# Substitutions in a minibinder against a DUF488 domain-containing protein

The target, from Reticulibacter mediterranei: MSTYPFFLVYPCGYSRDGALVHHLMARNPRMLLIDTRLSPRSRLPEWNRSALHTRYGKRYRWAGAFLGNRNYATSGPITLAGPETGIAGLLRYTQEGHSLILLCGCHDYTRCHMQVIVSLLQQACPTVLAVLPEDVRYVATLTTSHRSQPEEEKHRR

The starting 92-residue binder: MSEEFKKEIAEELFKVIEKFEKETGMDIEKYKRKVIAGFIFIEENPDATFKEFRELLRKLLEEDPEVFVKFSKEIYGEAPVLSKVLFGEEEE

Structure prediction before any mutation:
Amino acid sequence: MSTYPFFLVYPCGYSRDGALVHHLMARNPRMLLIDTRLSPRSRLPEWNRSALHTRYGKRYRWAGAFLGNRNYATSGPITLAGPETGIAGLLRYTQEGHSLILLCGCHDYTRCHMQVIVSLLQQACPTVLAVLPEDVRYVATLTTSHRSQPEEEKHRR
Amino acid sequence: MSEEFKKEIAEELFKVIEKFEKETGMDIEKYKRKVIAGFIFIEENPDATFKEFRELLRKLLEEDPEVFVKFSKEIYGEAPVLSKVLFGEEEE
């Protein structure tokens, strides 16, 4: 079970994909929610550190002290606060058999520090696969029969 | 599906990804997306049957015939368990 050759990491921004975060946490008891924000605060109170800790308990982990972007409030280059320690921590979670959600508030993954985190994690562990929210939505469109009524009920596959 | 069967499938898919990453001229991202979809299905559907997993894989391959041709060649040489899933006799 914990010997899968691949480890799935789900980079998610709560602004676009908050519902997906809750879905993944509910569906996979081994999923950890890893908060990568240097400052784990949001105008949306349910996404504050204290609220997430209340909701998820030990399955929520704030890692922004090491994985946070020092320049999150500026236009400076993405600079992780303590990448070596942060990546080592993520690797321990995957070695323990956990899948990981990497949480941020950003809207654009190509400009987000989560992309840097994934890159470093993959360099350290090539069997890590980054699963994007659109991948999960794509699989949902392919699964059949057990979803609530489709519009074309006679056209089943 | 048993956990041992899921592990064998995952190991075979990893071997195929490694082989494809070393090849030139292939759109490796399309293939990687198909493999990722397979693992998402396994994660999201822990009680899925063999038939349900086979059906998903067939849908994934039908959407991209170029990937299907390449994948089939590598499966027969490198992935005997996955080959039985995709091309073998139906088991219930």
């Amino acid at each position: 079970m914990s010997t899968y050759p691949f480890f799935l990491v789900y980079p998610c921004g709560y602004s676009r994909d908050g519902a997906l975060v809750h879905h993944l946490m509910a569906r996979n008891p081994r999923m950890l929610l890893i908060d990568t924000r240097l400052s784990p605060r949001s105008r949306l109170p349910e996404w504050n550190r204290s609220a997430l800790h209340t909701r998820y308990g030990k399955r929520y982990r704030w890692a922004g002290a090491f994985l946070g972007n020092r320049n999150y409030a500026t236009s400076g280059p993405i600079t992780l606060a303590g990448p070596e320690t942060g990546i080592a921590g993520l690797l321990r979670y995957t070695q323990e058999g956990h899948s990981l959600i990497l949480l941020c508030g950003c809207h654009d993954y190509t400009r987000c520090h989560m992309q840097v985190i994934v890159s470093l994690l993959q360099q350290a562990c090539p069997t890590v696969l980054a699963v994007l929210p659109e991948d999960v939505r794509y699989v949902a469109t392919l699964t059949t029969s057990h979803r609530s009524q489709p519009e074309e009920e006679k056209h089943r596959r | 599906m048993s956990e041992e069967f899921k592990k064998e499938i995952a190991e075979e898919l990893f071997k195929v990804i490694e082989k494809f990453e070393k090849e030139t001229g292939m759109d490796i991202e399309k293939y990687k997306r198909k493999v990722i979809a397979g693992f998402i299905f396994i994660e999201e559907n822990p009680d899925a049957t063999f038939k349900e997993f086979r059906e998903l894989l067939r849908k994934l391959l039908e959407e991209d015939p170029e990937v299907f041709v390449k994948f089939s060649k590598e499966i027969y040489g490198e992935a005997p368990v996955l080959s039985k899933v995709l091309f073998g006799e139906e088991e219930e």

In the starting model, binder helix 1 lay against the target's N-terminal loop at Tyr4, Pro5 and Phe6. Helix 2 crossed the target's strand residues Leu8, Leu129 and Val131, reaching Arg27 and the helix that carries Asp135 through Thr143. Helix 3 met that same helix at Tyr138 and Leu142.

None of these binders was made or assayed, so every structure and binding effect here is a computed prediction.

## F39M/I40V

In binder helix 2, Phe39 rested on target Phe6 and Leu129, and Ile40 on Val131, Asp135, Val136 and Val139. I'd call F39M/I40V a predicted winner for binding, and it became the baseline.

Met39 reached target Leu8, while Val40 kept the valines and dropped Asp135. Binder Glu43 gained a hydrogen bond to target Ser99, though binder Glu44 lost its salt bridge with Arg27. A flexible side chain and a smaller one may together have fitted this hydrophobic patch better.

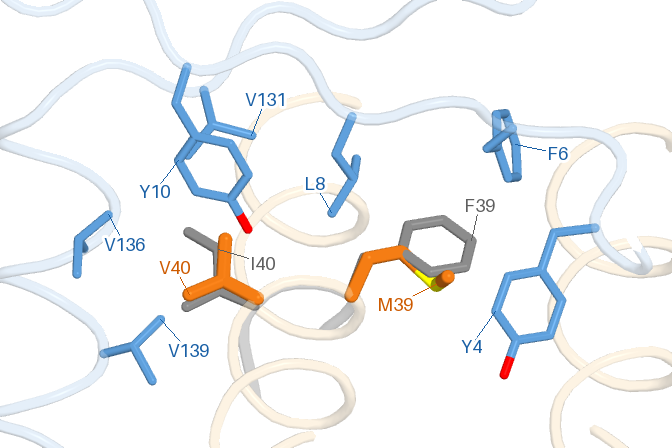
F39M and I40V near target Phe6, Leu8, Val131, Val136 and Val139, with old side chains gray, new ones orange and target residues blue. In every panel, a dashed line is a polar contact in that particular model; the text goes by what most predictions agree on, which may be fewer bonds.

## E11D/E90D

Binder Glu11, in helix 1, touched target Pro5, while loop residue Glu90 had no lasting contact. After E11D/E90D, the binder was predicted to bind about as before, so the baseline stood.

Asp11 still touched Pro5 and Asp90 stayed unengaged. Shortening the acids preserved their charge and apparently disturbed little.

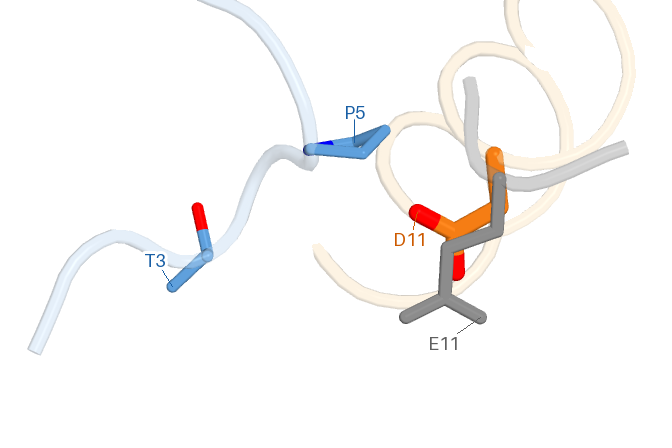
E11D beside target Thr3 and Pro5.

## E11Y/I36D

Binder Glu11 lay against target Pro5, and Ile36, in helix 2, against Leu129, Val131 and Asp135. The thing to know about E11Y/I36D is that it greatly weakened the predicted interaction. It was dropped.

The binder could not be placed reliably, leaving no contacts to interpret. A carboxylate among hydrophobic residues and beside target Asp135 was a plausible cause, although Tyr11 may have contributed.

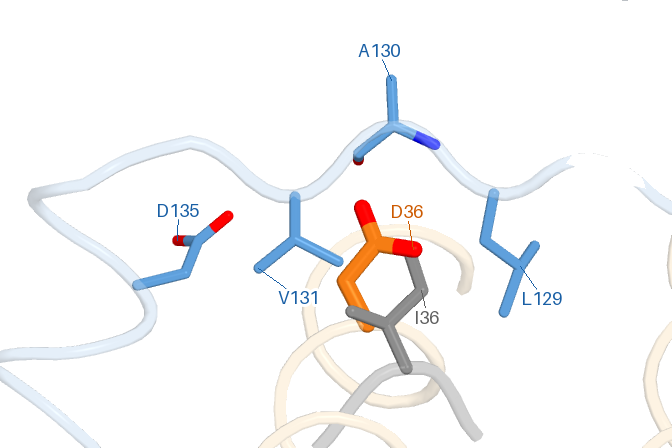
I36D with target Leu129, Ala130, Val131 and Asp135.

## I17A/A37W

Binder Ile17, in helix 1, had no persistent contact in the baseline, and Ala37, in helix 2, just grazed target Val139. I17A/A37W was roughly binding-neutral in the prediction and was not kept.

Ala17 stayed unengaged. Trp37 hydrogen-bonded to target Asp135 and lay against Tyr138 and Val139. However, binder Glu43 lost Leu8 and Ser99, and binder Leu60 lost Tyr138, so the gains may have been offset.

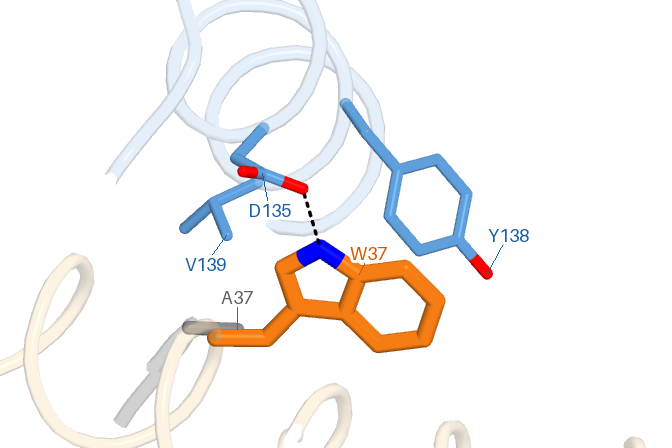
A37W with target Asp135, Tyr138 and Val139.

## E44N/E63A

Binder Glu44, ending helix 2, hydrogen-bonded to target His23 and made a backbone hydrogen bond with Arg27. Glu63, in helix 3, leaned on and hydrogen-bonded to target Tyr138. The E44N/E63A variant was predicted to bind more tightly than the baseline, and replaced it.

Asn44 kept the backbone bond and exchanged His23 for target Tyr10, while Ala63 only brushed Tyr138. A short, neutral amide may have suited this polar spot, though removing negative charge at either position could also have helped.

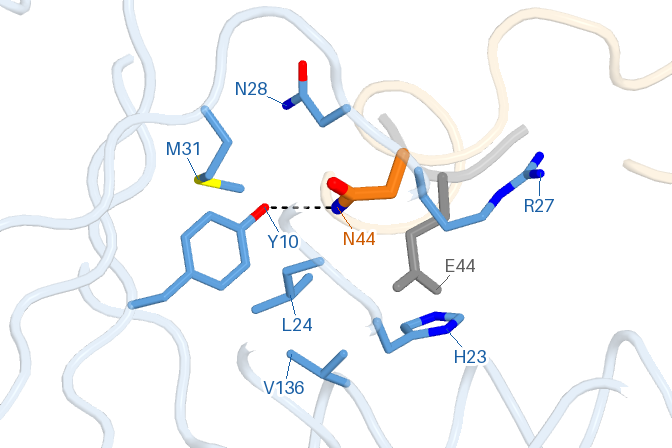
E44N among target Tyr10, His23, Leu24 and Arg27.

## A10G/K59Q

Binder Ala10, in helix 1, sat against target Tyr4 and Phe6. Lys59, in helix 3, touched target Leu142 and hydrogen-bonded to its backbone. I'd call A10G/K59Q a heavy loser for predicted binding, and it was discarded.

Gly10 scarcely reached Phe6, and Gln59 shifted to a hydrogen bond with target His146. Binder Glu11 and Phe14 lost Pro5, and Val40 lost Val136. Glycine removes a methyl group and favors helices less, which may have loosened helix 1; losing the Leu142 bond could have added to the cost.

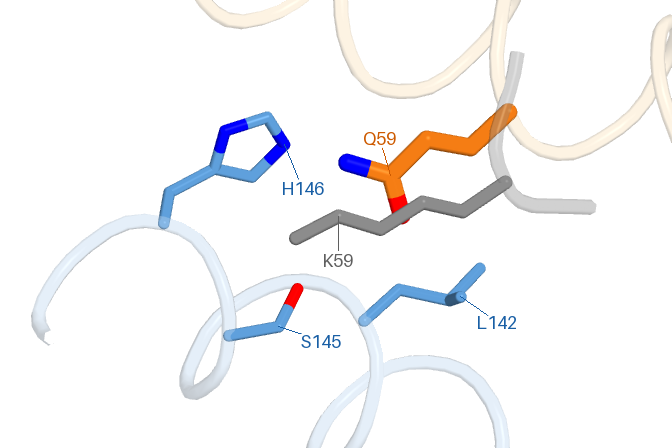
K59Q near target Leu142, Ser145 and His146.

## K7F/E11W

In binder helix 1, Lys7 skimmed target Thr3 and Tyr4, and Glu11 touched Pro5. After K7F/E11W, the binder was expected to bind more loosely, and the baseline stayed.

Phe7 met Tyr4 and Pro5, and Trp11 also met Pro5, but binder Ala10 lost Tyr4 and Phe14 lost Pro5. The bulky rings seemed to displace existing packing on the target loop.

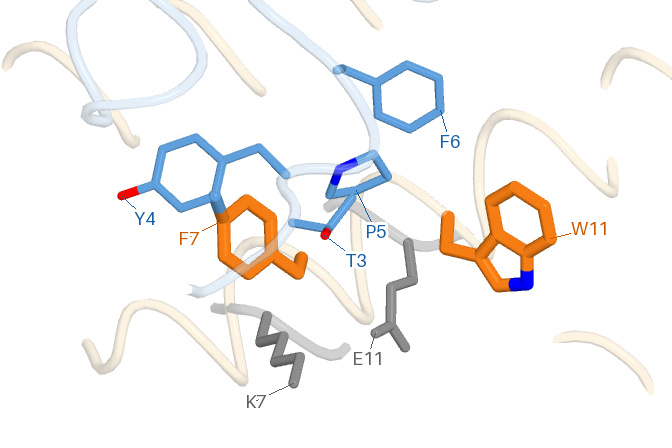
K7F and E11W along target Thr3, Tyr4, Pro5 and Phe6.

## A10E/F14Y

Binder Ala10 contacted target Tyr4 and Phe6, while Phe14, a turn along helix 1, covered Pro5, Phe6 and Thr127. A10E/F14Y weakened the modelled interaction and was set aside.

Tyr14 kept those partners, and binder Glu43 gained a backbone hydrogen bond with target Asn28, but Glu10 held no stable contact. A long, charged side chain probably suited the aromatic pair poorly, although a cost from the tyrosine hydroxyl could not be excluded.

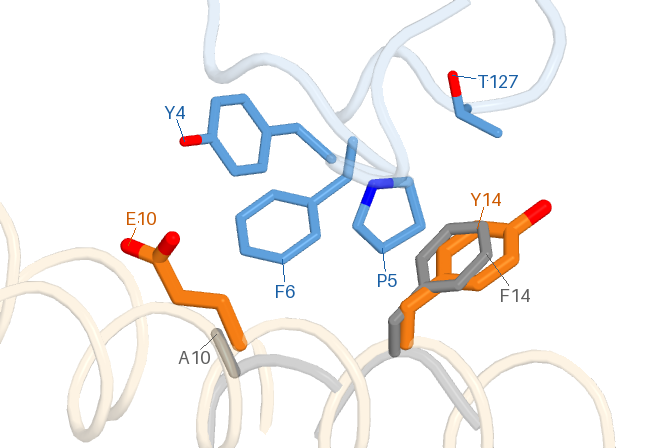
A10E and F14Y with target Tyr4, Pro5, Phe6 and Thr127.

## N44V/P46W

Binder Asn44 hydrogen-bonded to target Tyr10 and, through the backbone, to Arg27, which Pro46 in the following loop lightly touched. N44V/P46W was a large predicted loss for binding and was not adopted.

No trustworthy binding arrangement emerged. Valine's side chain cannot hydrogen-bond to Tyr10, and replacing proline could have reshaped the loop, but the two effects were inseparable.

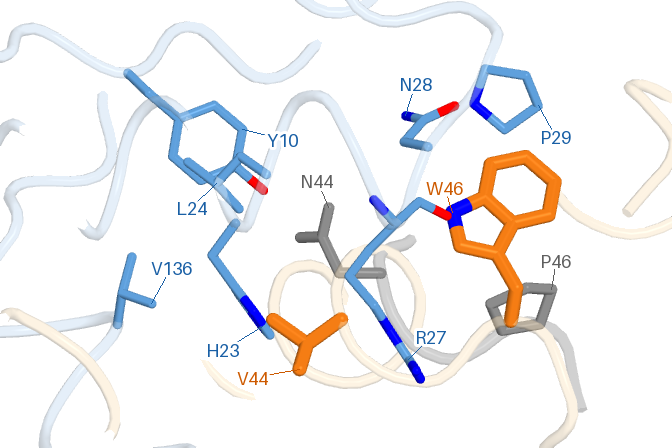
N44V and P46W near target Tyr10, Arg27, Asn28 and Pro29.

## A10D/V40S

Binder Ala10 lay against target Tyr4 and Phe6, and Val40 nestled among Val131, Val136 and Val139. The A10D/V40S variant was computed to bind far less tightly than the baseline, which was retained.

Asp10 kept only Phe6, and Ser40 touched target Tyr10 and Val131, leaving the other valines. Binder Phe14 lost Pro5 and Thr127. New contacts from binder Arg33 to Glu134 and Ile36 to Leu129 did not compensate. Placing polar groups on both hydrophobic patches probably explained the decline.

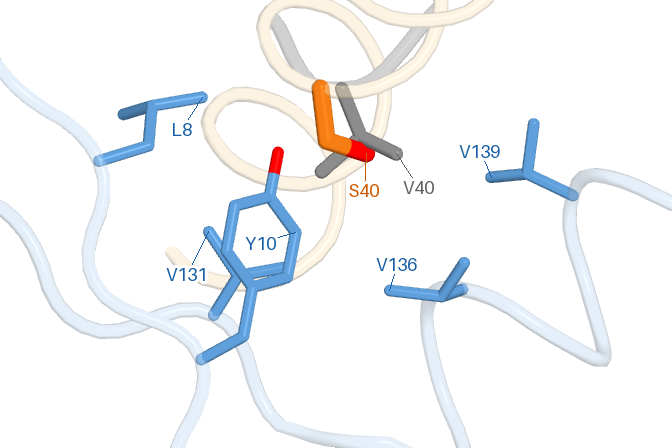
V40S with target Tyr10, Val131, Val136 and Val139.

## F41M/A63V

Binder Phe41, in helix 2, spanned target Val139 and Thr143, while Ala63 made glancing contact with Tyr138. I'd call F41M/A63V a major predicted setback for binding, and it went no further.

Met41 reached only Val139, and Val63 had no regular partner. Binder Phe14 lost Pro5, Glu43 lost its packing against Tyr10, and Lys59 lost its bond to Leu142. The broad ring may have helped seat the binder, though valine's poorer fit in helices offered another explanation.

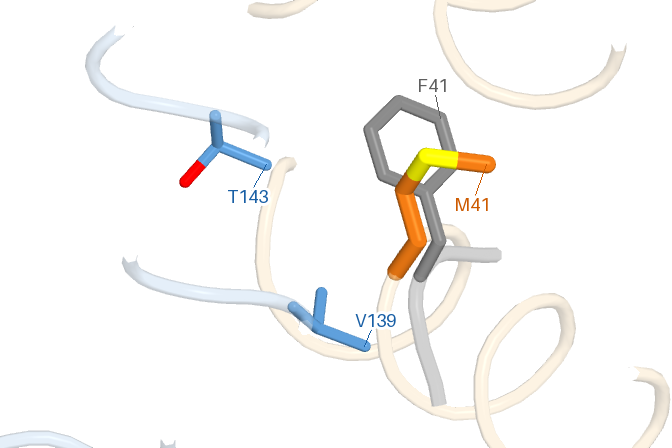
F41M beside target Val139 and Thr143.

## F14Y/I36F

Binder Phe14 covered target Pro5, Phe6 and Thr127, and Ile36 touched Val131 and Asp135. After F14Y/I36F, the binder was predicted to bind much more loosely, so neither substitution was kept.

Tyr14 retained only Phe6, and Phe36 moved to target Leu129, which binder Met39 lost. Binder Ala10 and Glu11 lost Phe6 and Pro5, respectively. Because Tyr14 had kept its contacts in A10E/F14Y, crowding by Phe36 seemed the likelier source of this rearrangement.

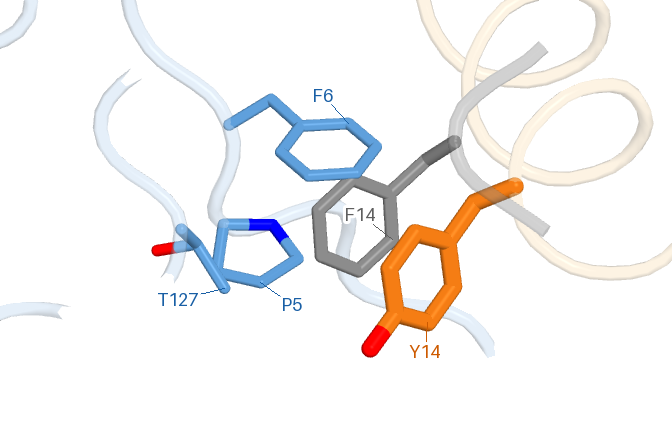
F14Y with target Pro5, Phe6 and Thr127.

## Y31F/E55R

Neither binder Tyr31, in helix 2, nor Glu55, in helix 3, engaged the target consistently. Y31F/E55R strengthened the predicted interaction and became the baseline.

Phe31 and Arg55 were likewise unengaged, so contacts did not explain the result. An effect on the binder's fold or overall charge was possible.

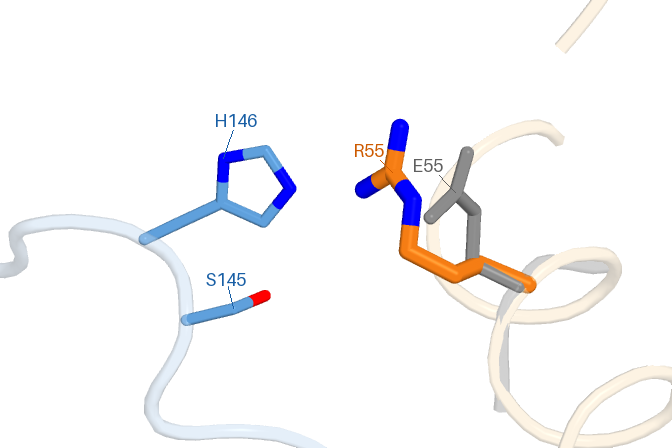
E55R with target Ser145 and His146.

## N44Y/N45Y

Binder Asn44 held its bonds to target Tyr10 and Arg27, and loop residue Asn45 also hydrogen-bonded to Arg27. N44Y/N45Y was a steep loss for predicted binding, and the baseline was unchanged.

Tyr44 kept the backbone bond and pressed against target Leu24, Arg27 and Val136, while Tyr45 lay on Val139 and Thr143. Both asparagines' side-chain hydrogen bonds disappeared, suggesting that aromatic bulk was a poor replacement for compact polar groups here.

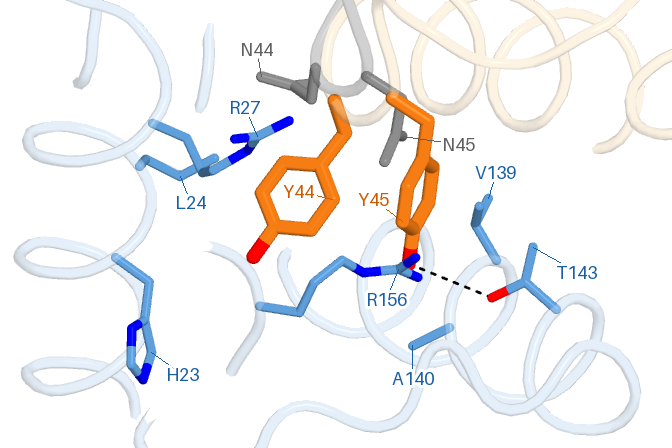
N44Y and N45Y near target Leu24, Arg27, Val139 and Thr143.

## A37Q/L56F

Binder Ala37 only grazed target Val139, and Leu56, in helix 3, touched Leu142. The A37Q/L56F variant was predicted to bind more tightly than the baseline and was carried forward.

Gln37 hydrogen-bonded to target Asp135 and lay along Tyr138 and Val139, while Phe56 bridged Val139 and Leu142. Binder Arg33 gained Leu132, and Ile36 lost Asp135. Gln37 reached the same partners as Trp37 had, without the accompanying losses at binder Glu43 and Leu60. Its slimmer shape, Phe56's wider coverage, or both may have supplied the gain.

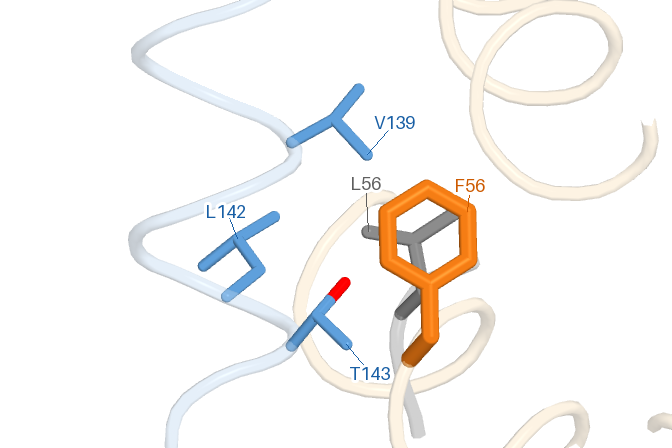
L56F with target Val139, Leu142 and Thr143.

## What the target wants from a binder

The best design combined F39M/I40V, E44N/E63A, Y31F/E55R and A37Q/L56F. It was predicted to bind far better than the start, with a confidently modelled interface.

Its sequence: MSEEFKKEIAEELFKVIEKFEKETGMDIEKFKRKVIQGMVFIENNPDATFKEFRRFLRKLLEADPEVFVKFSKEIYGEAPVLSKVLFGEEEE

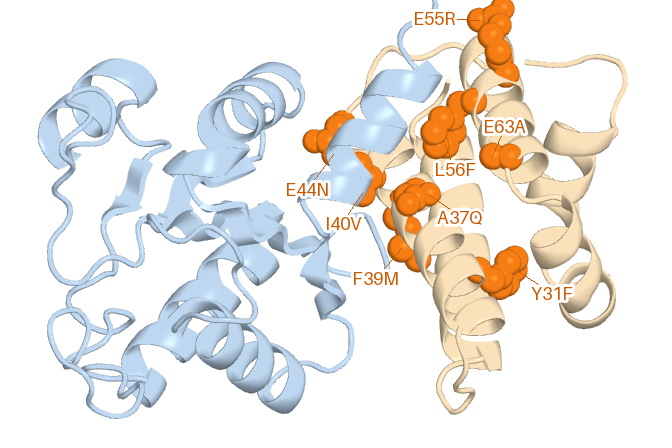
The final complex, with the target pale blue, the binder pale orange and side chains differing from the start shown as orange spheres.

The predictions favored a hydrophobic center: binder Met39 against target Phe6, Leu8 and Leu129, a compact Val40 among the target valines, and Phe41, Phe56 and Leu60 along the helix bearing Tyr138, Val139, Leu142 and Thr143. At the target's N-terminal loop, they favored the binder's small Ala10 and nonpolar Phe14.

Around that center, the preferred side chains were polar. Binder Arg33 and Gln37 engaged target Asp135, Glu43 bonded to Tyr10 and Ser99, and the short amides Asn44 and Asn45 served Tyr10 and Arg27.

Since substitutions came in pairs, individual preferences remained inferences. The predictions argued against glycine or acids at binder position 10, aspartate or phenylalanine at 36, serine at 40, and giving up Phe41 or Lys59. They also disfavored valine or tyrosine at 44 and added aromatic bulk at 7, 11, 45 and 46.